Interviewer: What surface of the target does the binder cover?

Designer: The target is a NIPSNAP family protein from Hyphomicrobiales. The binder, a nanobody, lies across a helical stretch that mixes charged side chains with alanines, a leucine and a proline, and it reaches onto the neighboring strands. The structures and binding effects are computed, not measured, and may be mistaken.

Interviewer: The target sequence is: MILEERDYHIVPGRIAEFIATYEQLGLKIQTEILGGFIGHFICDIGELNHVVALWRYETIADREERRARMLAHPGWQTYLEAIKGMIERQNIRILKPTAISPMV

The starting nanobody is: QWQLVESGGGLVQAGGSLRLSCTASGRSLRDFLLGWYRQTAGNEREWVAYITPGGNTYYADSVKGRFTISRDNAKNTVYLQMNSLKPEDTAVYYCAAVEVRRGPRDLETAKFSWGQGTPVTVSS

A model of the two together, with the target as the first chain:
């Protein structure tokens, strides 16, 4: 398995709007297509105005196929238009569990 | 430049079948995610089916069990076999080749290459 961390730097003042828009337009598409939803978080202390999403995949190839299908979905394109200008920057990490992780 | 050309649309009675084809010229479809989409007047284009480069297929709930997507890389063609057609399947059908592009920090975007569309009318 692999774990993907997606860290979105949201324009200050637009966090609530970003989360509401994602829930309304993007969440169902993404969870149905990507499959391995772990969680969706705000940074409460530290780097404010960050939203962090965590996704599980079997392999990097599985992730790539699933994300291609998501990107090809017209509803996802509608979501991307709705959030235009809300994300200043994004970063990802693809993580592999160490032997001590409960995730396998 | 390159292009996708759909064919096989037309008028058919409810319960009938049609086979749509989409052939590319100027570029190989081998490495693309290929899809069929459809659009009715006044509405946004909706997804119908996908086929991956590896041959995995996916369908919208409204067409599962009735439609089959396939590809023939040697003929540079993607197909949509539409069986048990219903009047609600009436639409202009489009094929698309979808290429995922990676930018800085692994930002992913999709580039769509669309055909011109082929109309399908299902009469009651």
């Amino acid at each position: 398995m692999i774990l993907e961390e997606r860290d979105y730097h949201i324009v200050p003042g637009r966090i609530a709007e970003f989360i509401a828009t994602y829930e309304q337009l993007g969440l169902k598409i993404q969870t149905e297509i990507l499959g391995g939803f772990i969680g969706h978080f705000i940074c409460d202390i530290g780097e404010l105005n960050h939203v962090v999403a965590l996704w599980r995949y079997e392999t990097i190839a599985d992730r790539e196929e699933r994300r291609a299908r998501m990107l090809a979905h017209p509803g996802w394109q509608t979501y991307l238009e709705a959030i235009k200008g809300m994300i200043e920057r994004q970063n990802i990490r693809i993580l592999k569990p160490t032997a001590i992780s409960p995730m396998v | 430049q390159w292009q996708l050309v759909e064919s096989g649309g037309g008028l058919v009675q409810a319960g009938g079948s049609l086979r749509l084809s989409c052939t590319a010229s100027g570029r190989s479809l081998r490495d693309f995610l290929l899809g069929w989409y459809r659009q009715t007047a006044g509405n946004e284009r909706e997804w119908v089916a996908y086929i991956t480069p590896g041959g995995n297929t996916y369908y919208a709930d409204s067409v599962k069990g009735r439609f089959t997507i396939s590809r023939d890389n040697a003929k540079n063609t993607v197909y949509l076999q539409m069986n048990s057609l219903k009047p609600e399947d009436t639409a202009v059908y489009y094929c698309a080749a979808v290429e995922v592009r990676r930018g800085p920090r692994d930002l992913e975007t999709a580039k769509f290459s669309w055909g011109q569309g082929t109309p399908v009318t299902v009469s009651s």

Numbering runs sequentially along each chain, without an antibody scheme. Each step edits the baseline, the best design so far. What does F112->E do in the binder's CDR3?

Designer: It is predicted to be strongly deleterious. F112 rests against target A72 and Q77, and with glutamate there the nanobody has no reliable placement. The likely cost is trading a broad nonpolar face for a charge that neither neighbor can balance.

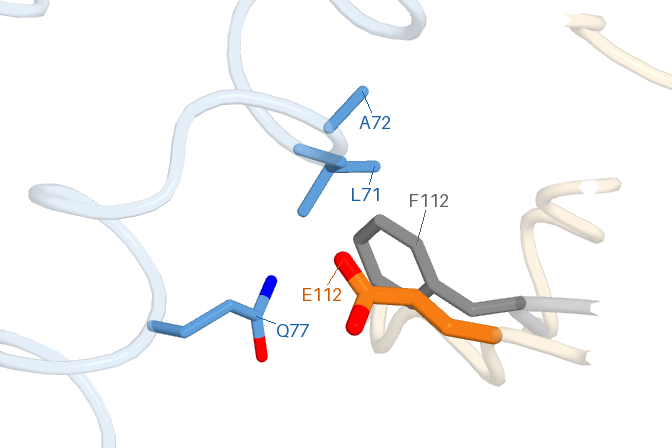
F112->E is shown near target L71, A72 and Q77, with the old side chain gray, the new one orange and target residues blue. Here and below, any dashes link polar atoms that lie close in one sampled model; the description keeps to bonds found in a majority of the models.

Interviewer: What about L33->Y, in CDR1?

Designer: Computed binding goes down sharply. The leucine sits against target A68 and R69, while the variant gives no trustworthy complex. Tyrosine is longer and more rigid, so it may not fit this close to the helix.

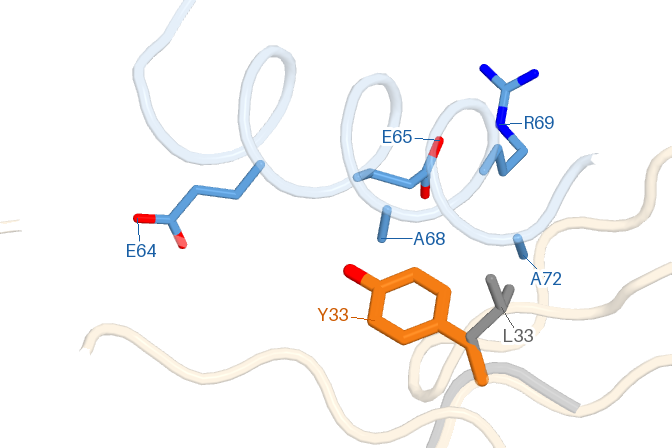
L33->Y is laid onto the earlier design's pose, beside target E64, E65, A68, R69 and A72.

Interviewer: And L33->F?

Designer: That is also expected to hurt badly. Leucine's fit against target A68 and R69 again gives way to an uncertain binding position. Phenylalanine lacks tyrosine's hydroxyl, which suggests that the ring itself is the trouble.

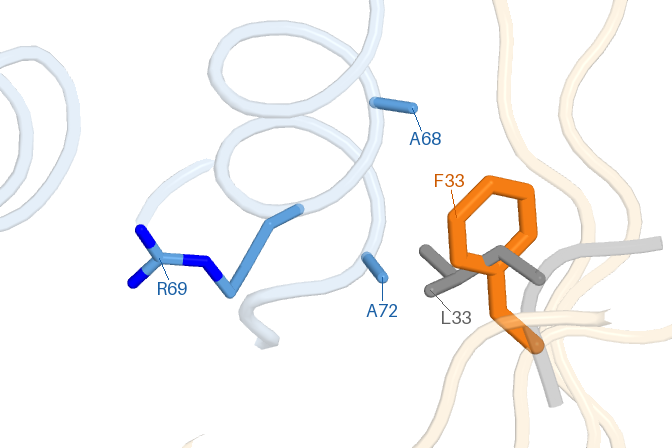
L33->F is shown with target A68, R69 and A72.

Interviewer: How does Y58->D fare in CDR2?

Designer: It is computed to be highly unfavorable. Y58 hydrogen-bonds to target E65 and leans on both E65 and R69. With aspartate, no dependable arrangement emerges. It probably loses the ring's packing while bringing a negative charge toward that glutamate.

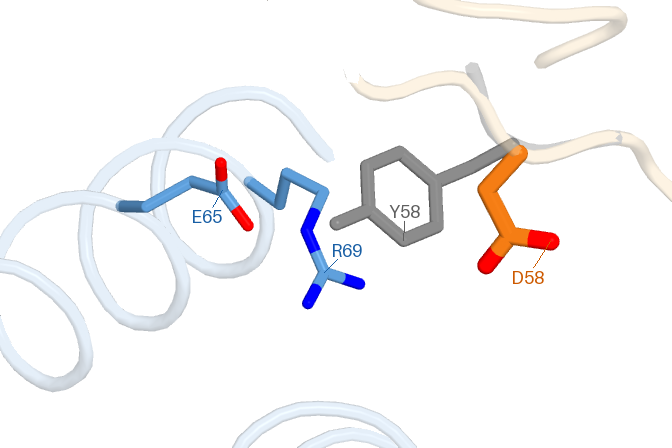
Y58->D is overlaid on the earlier design's pose, next to target E65 and R69.

Interviewer: What happens with F112->I?

Designer: It is predicted to be very harmful. Isoleucine keeps the contact with target A72 but not Q77. Elsewhere, binder Y50 loses its hydrogen bond to the target H73 backbone, binder R105 its hydrogen bond to target N91, and binder D106 its salt bridge to target R63. Being hydrophobic seems insufficient here without the ring's reach.

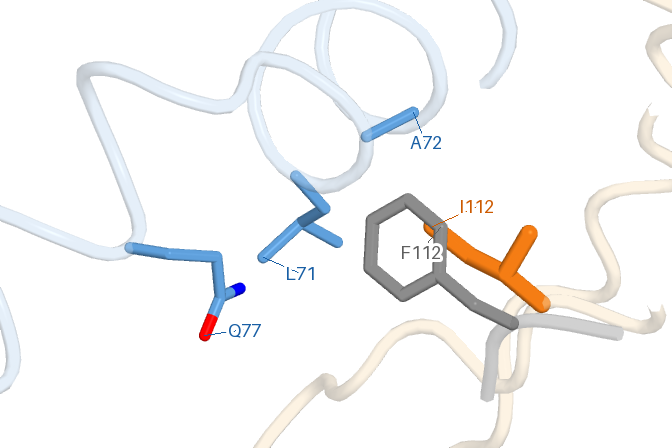
F112->I appears beside target L71, A72 and Q77.

Interviewer: And F112->M?

Designer: Computed binding goes down, though less steeply. Methionine also touches target A72 and misses Q77, and the links from binder R105 to target N91 and binder D106 to target R63 disappear. Its flexible chain may imitate the ring better than branched isoleucine does, but phenylalanine stays.

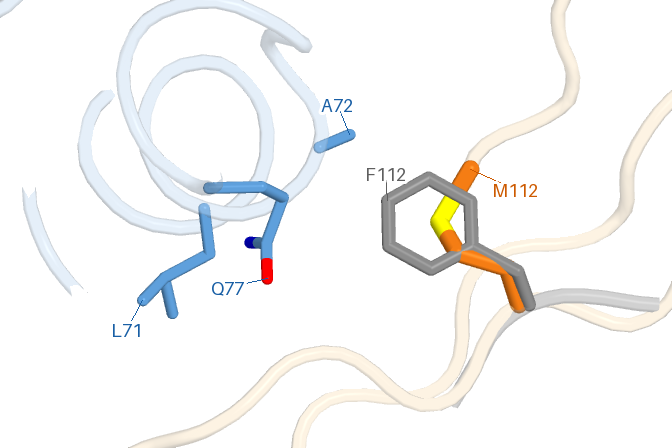
F112->M is drawn with target L71, A72 and Q77.

Interviewer: What does Y50->H do in CDR2?

Designer: It is predicted to be beneficial, and H50 joins the baseline. Tyrosine lies against target R69 and A72 and hydrogen-bonds to the backbone of R69, A72 and H73. Histidine keeps the packing without those bonds. Binder R105, D106 and L107 also lose their respective contacts with target N91, R63 and Q90. The smaller ring may sit more comfortably, but the contacts do not explain the gain.

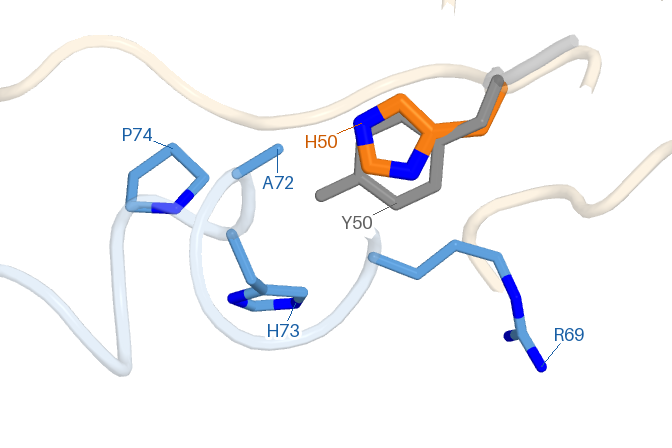
Y50->H is shown among target R69, A72, H73 and P74.

Interviewer: With H50 in place, what comes of Y58->D?

Designer: It is again predicted to be severely deleterious. In this baseline, Y58 still hydrogen-bonds to target E65 and rests on R69, and the aspartate variant cannot be placed with confidence. The preference for tyrosine holds with either residue at binder position 50.

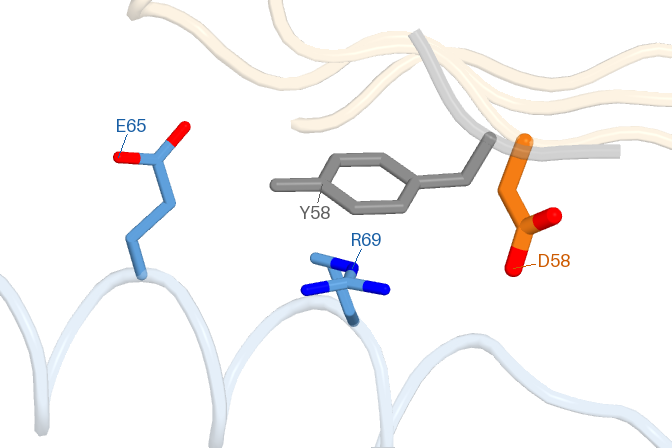
Y58->D is shown with target E65 and R69.

Interviewer: How about A110->F, in CDR3?

Designer: It is expected to hurt a great deal. Alanine's methyl group meets target L71, whereas phenylalanine leaves the complex poorly defined. Where so short a side chain already reaches the target, a ring probably pushes the surfaces apart.

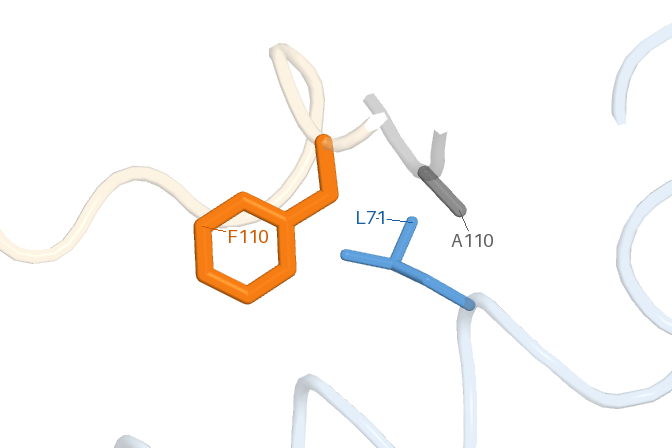
A110->F is superimposed on the earlier design's pose, beside target L71.

Interviewer: What is the result of Y58->K?

Designer: Computed binding goes far down. Lysine could in principle pair with target E65, tyrosine's hydrogen-bond partner, yet no convincing complex forms. Tyrosine also lies against target R69, which would repel lysine. Since either charge fares poorly, I infer that this mixed patch suits a neutral ring with a polar tip.

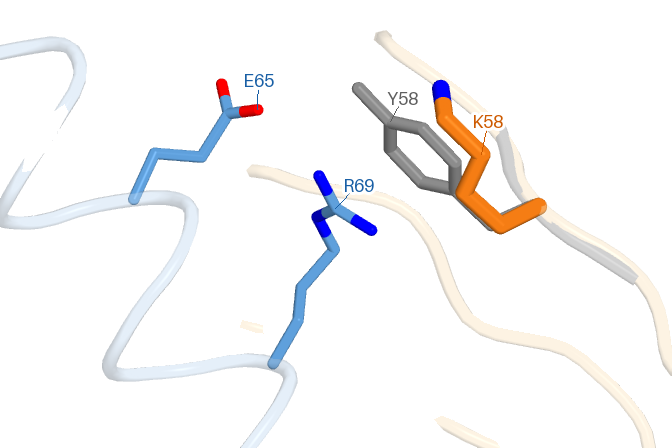
Y58->K is laid onto the earlier design's pose, near target E65 and R69.

Interviewer: And R105->Y, in CDR3?

Designer: That is predicted to be neutral, so the baseline keeps arginine. Both side chains lie against target R89. The contact seems to need some surface to lean with, and either an arginine chain or an aromatic ring can supply it.

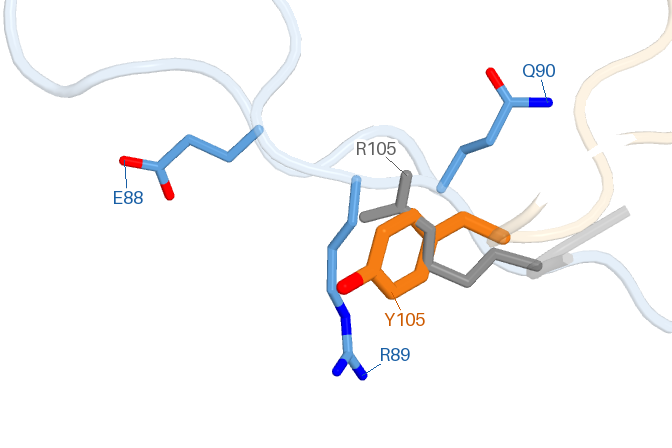
R105->Y appears with target E88, R89 and Q90.

Interviewer: What about R102->Y in the same loop?

Designer: It is predicted to be harmless but no help, and is not carried forward. R102 sits near the like charge of target R63, while tyrosine makes no lasting contact. Binder R105 regains its hydrogen bond to target N91, and binder E108 is no longer close to target E64. These changes look attractive, yet they bring no clear net gain.

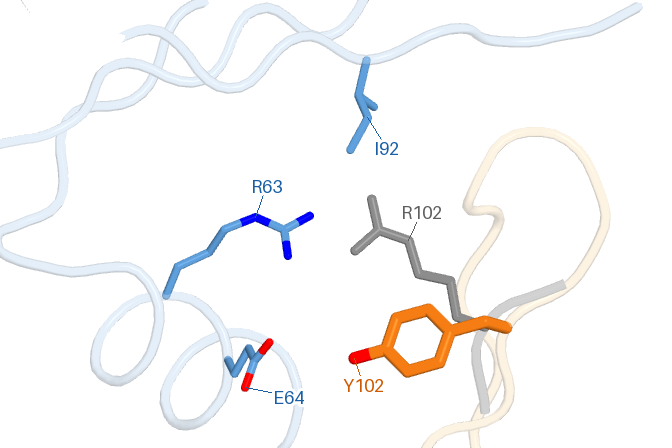
R102->Y is drawn near target R63, E64 and I92.

Interviewer: How does V98->M fare, near the start of CDR3?

Designer: It is computed to be unfavorable. Valine touches target A72, and methionine reaches A68 as well. The added contact does not account for the decline. Perhaps the longer chain crowds the helix or costs more to hold still than compact valine.

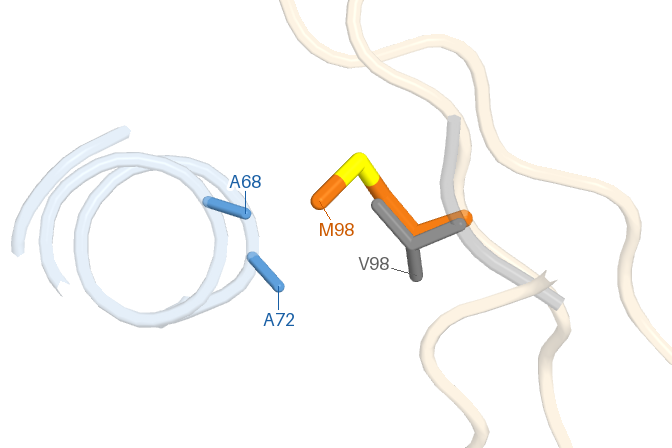
V98->M is shown against target A68 and A72.

Interviewer: What does E108->P do, also in CDR3?

Designer: It is predicted to be very harmful. E108 forms salt bridges with target R63 and R67 and lies along R67, although it is also near the negative E64. Proline only grazes target R67 and L71. Binder W47 loses its contact with target P74, and binder R102 moves away from target R63. Besides removing the polar interactions, proline may distort the loop by restricting its backbone.

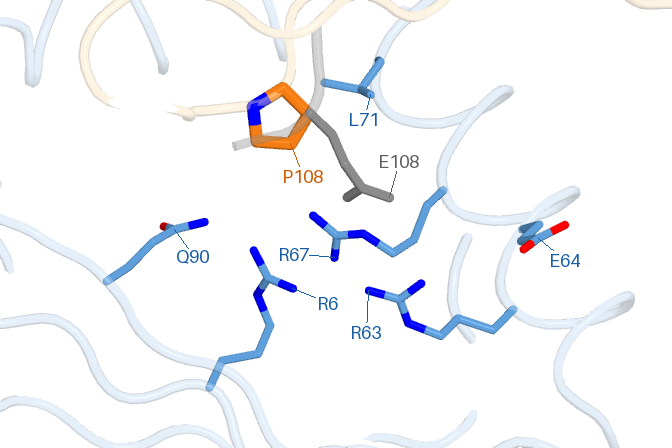
E108->P is shown amid target R6, R63, E64, R67, L71 and Q90.

Interviewer: And E108->K?

Designer: That is expected to hurt, though less than proline. The salt bridges vanish, and lysine merely brushes target L71. Binder L107 regains contact with target Q90 and binder R102 leaves the vicinity of target R63, but this does not compensate. A positive charge is probably unwelcome beside the target's arginines.

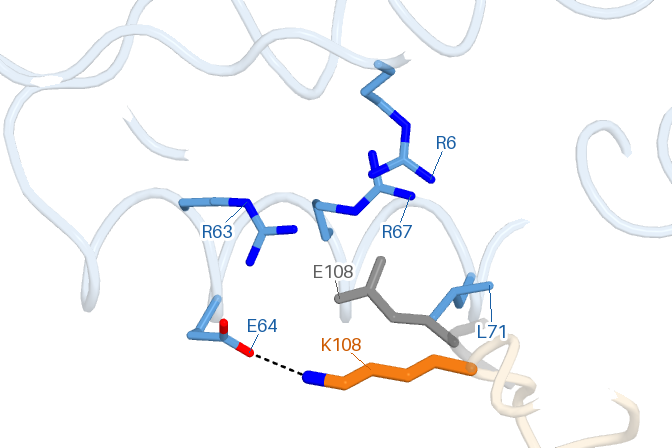
E108->K appears with target R6, R63, E64, R67 and L71.

Interviewer: What happens with A110->L?

Designer: Computed binding goes down steeply. In place of alanine's contact with target L71, there is no credible docking arrangement. Leucine and phenylalanine would both suit a leucine partner chemically, so size is the likely obstacle.

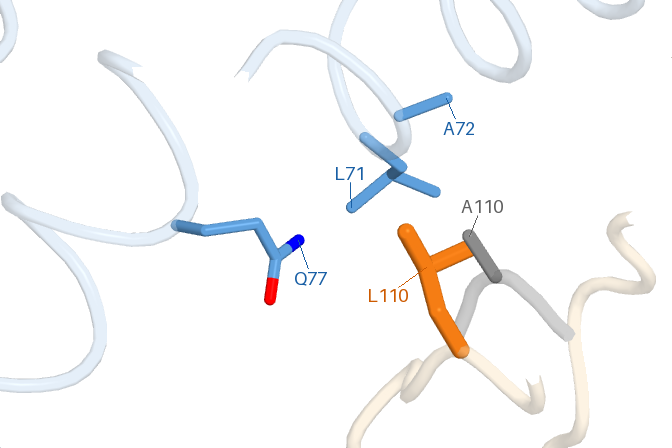
A110->L is drawn beside target L71, A72 and Q77.

Interviewer: How about E108->Q?

Designer: It is predicted to be helpful, and Q108 enters the baseline. Glutamine gives up the salt bridges but still lies along target R67 and hydrogen-bonds to it, with no charge to repel target E64. Binder D106 recovers its salt bridge to target R63, and binder R105 gains a hydrogen bond to the target Q90 backbone. Proline and lysine also remove the negative charge, so the benefit plausibly comes from removing it while holding on to target R67.

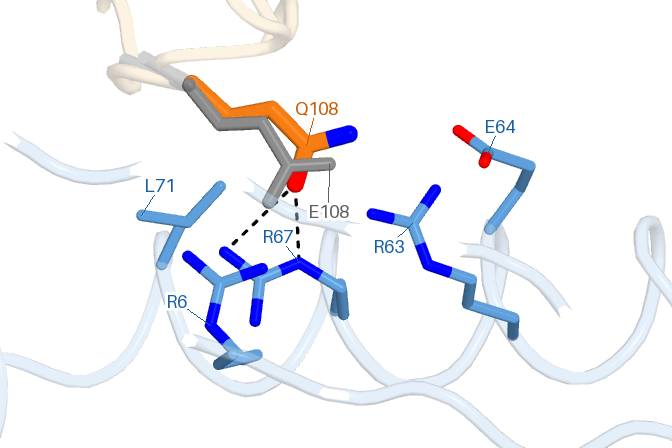
E108->Q is shown among target R6, R63, E64, R67 and L71.

Interviewer: Which design comes out best overall?

Designer: The one carrying Y50->H and E108->Q. Its computed binding is far better than the starting nanobody's, and its interface is predicted with confidence.

Its sequence is: QWQLVESGGGLVQAGGSLRLSCTASGRSLRDFLLGWYRQTAGNEREWVAHITPGGNTYYADSVKGRFTISRDNAKNTVYLQMNSLKPEDTAVYYCAAVEVRRGPRDLQTAKFSWGQGTPVTVSS

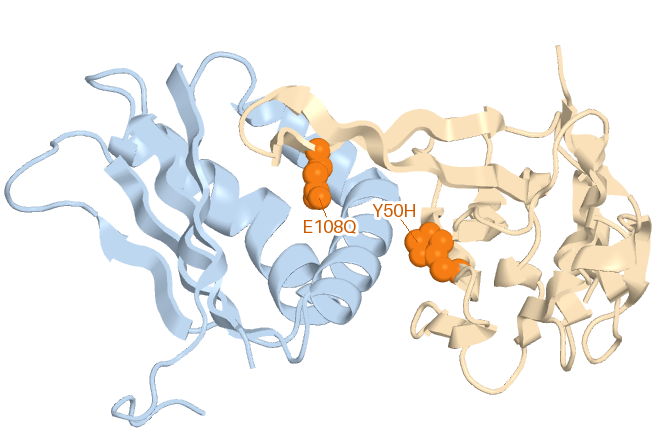
The whole final complex is shown with the target pale blue, the binder pale orange, and the changed side chains H50 and Q108 as orange spheres.

Interviewer: What does this target want from a binder?

Designer: The predictions favor closely fitted nonpolar side chains over target A68, L71 and A72. On the binder, that means leucine at 33, valine at 98, alanine at 110, and phenylalanine at 112, which also reaches target Q77. They disfavor rings at 33, extra bulk at 98 or 110, and glutamate, isoleucine or methionine at 112.

Where the target mixes positive and negative charges, the predictions favor neutral hydrogen-bonding residues at binder 58 and 108: tyrosine against target E65 and R69, and glutamine against target R67. Charges do worse at both positions, as does proline at 108. Histidine is preferred to tyrosine at binder 50, for unclear reasons, while 102 and 105 each tolerate tyrosine.

Binder Y37, E44, W47, T52, N56, V100, D106 and L107 also contact the target in the model, but no edit tests them. Overall, the predictions favor matching the size and polarity of each side chain to its patch over simply adding contacts.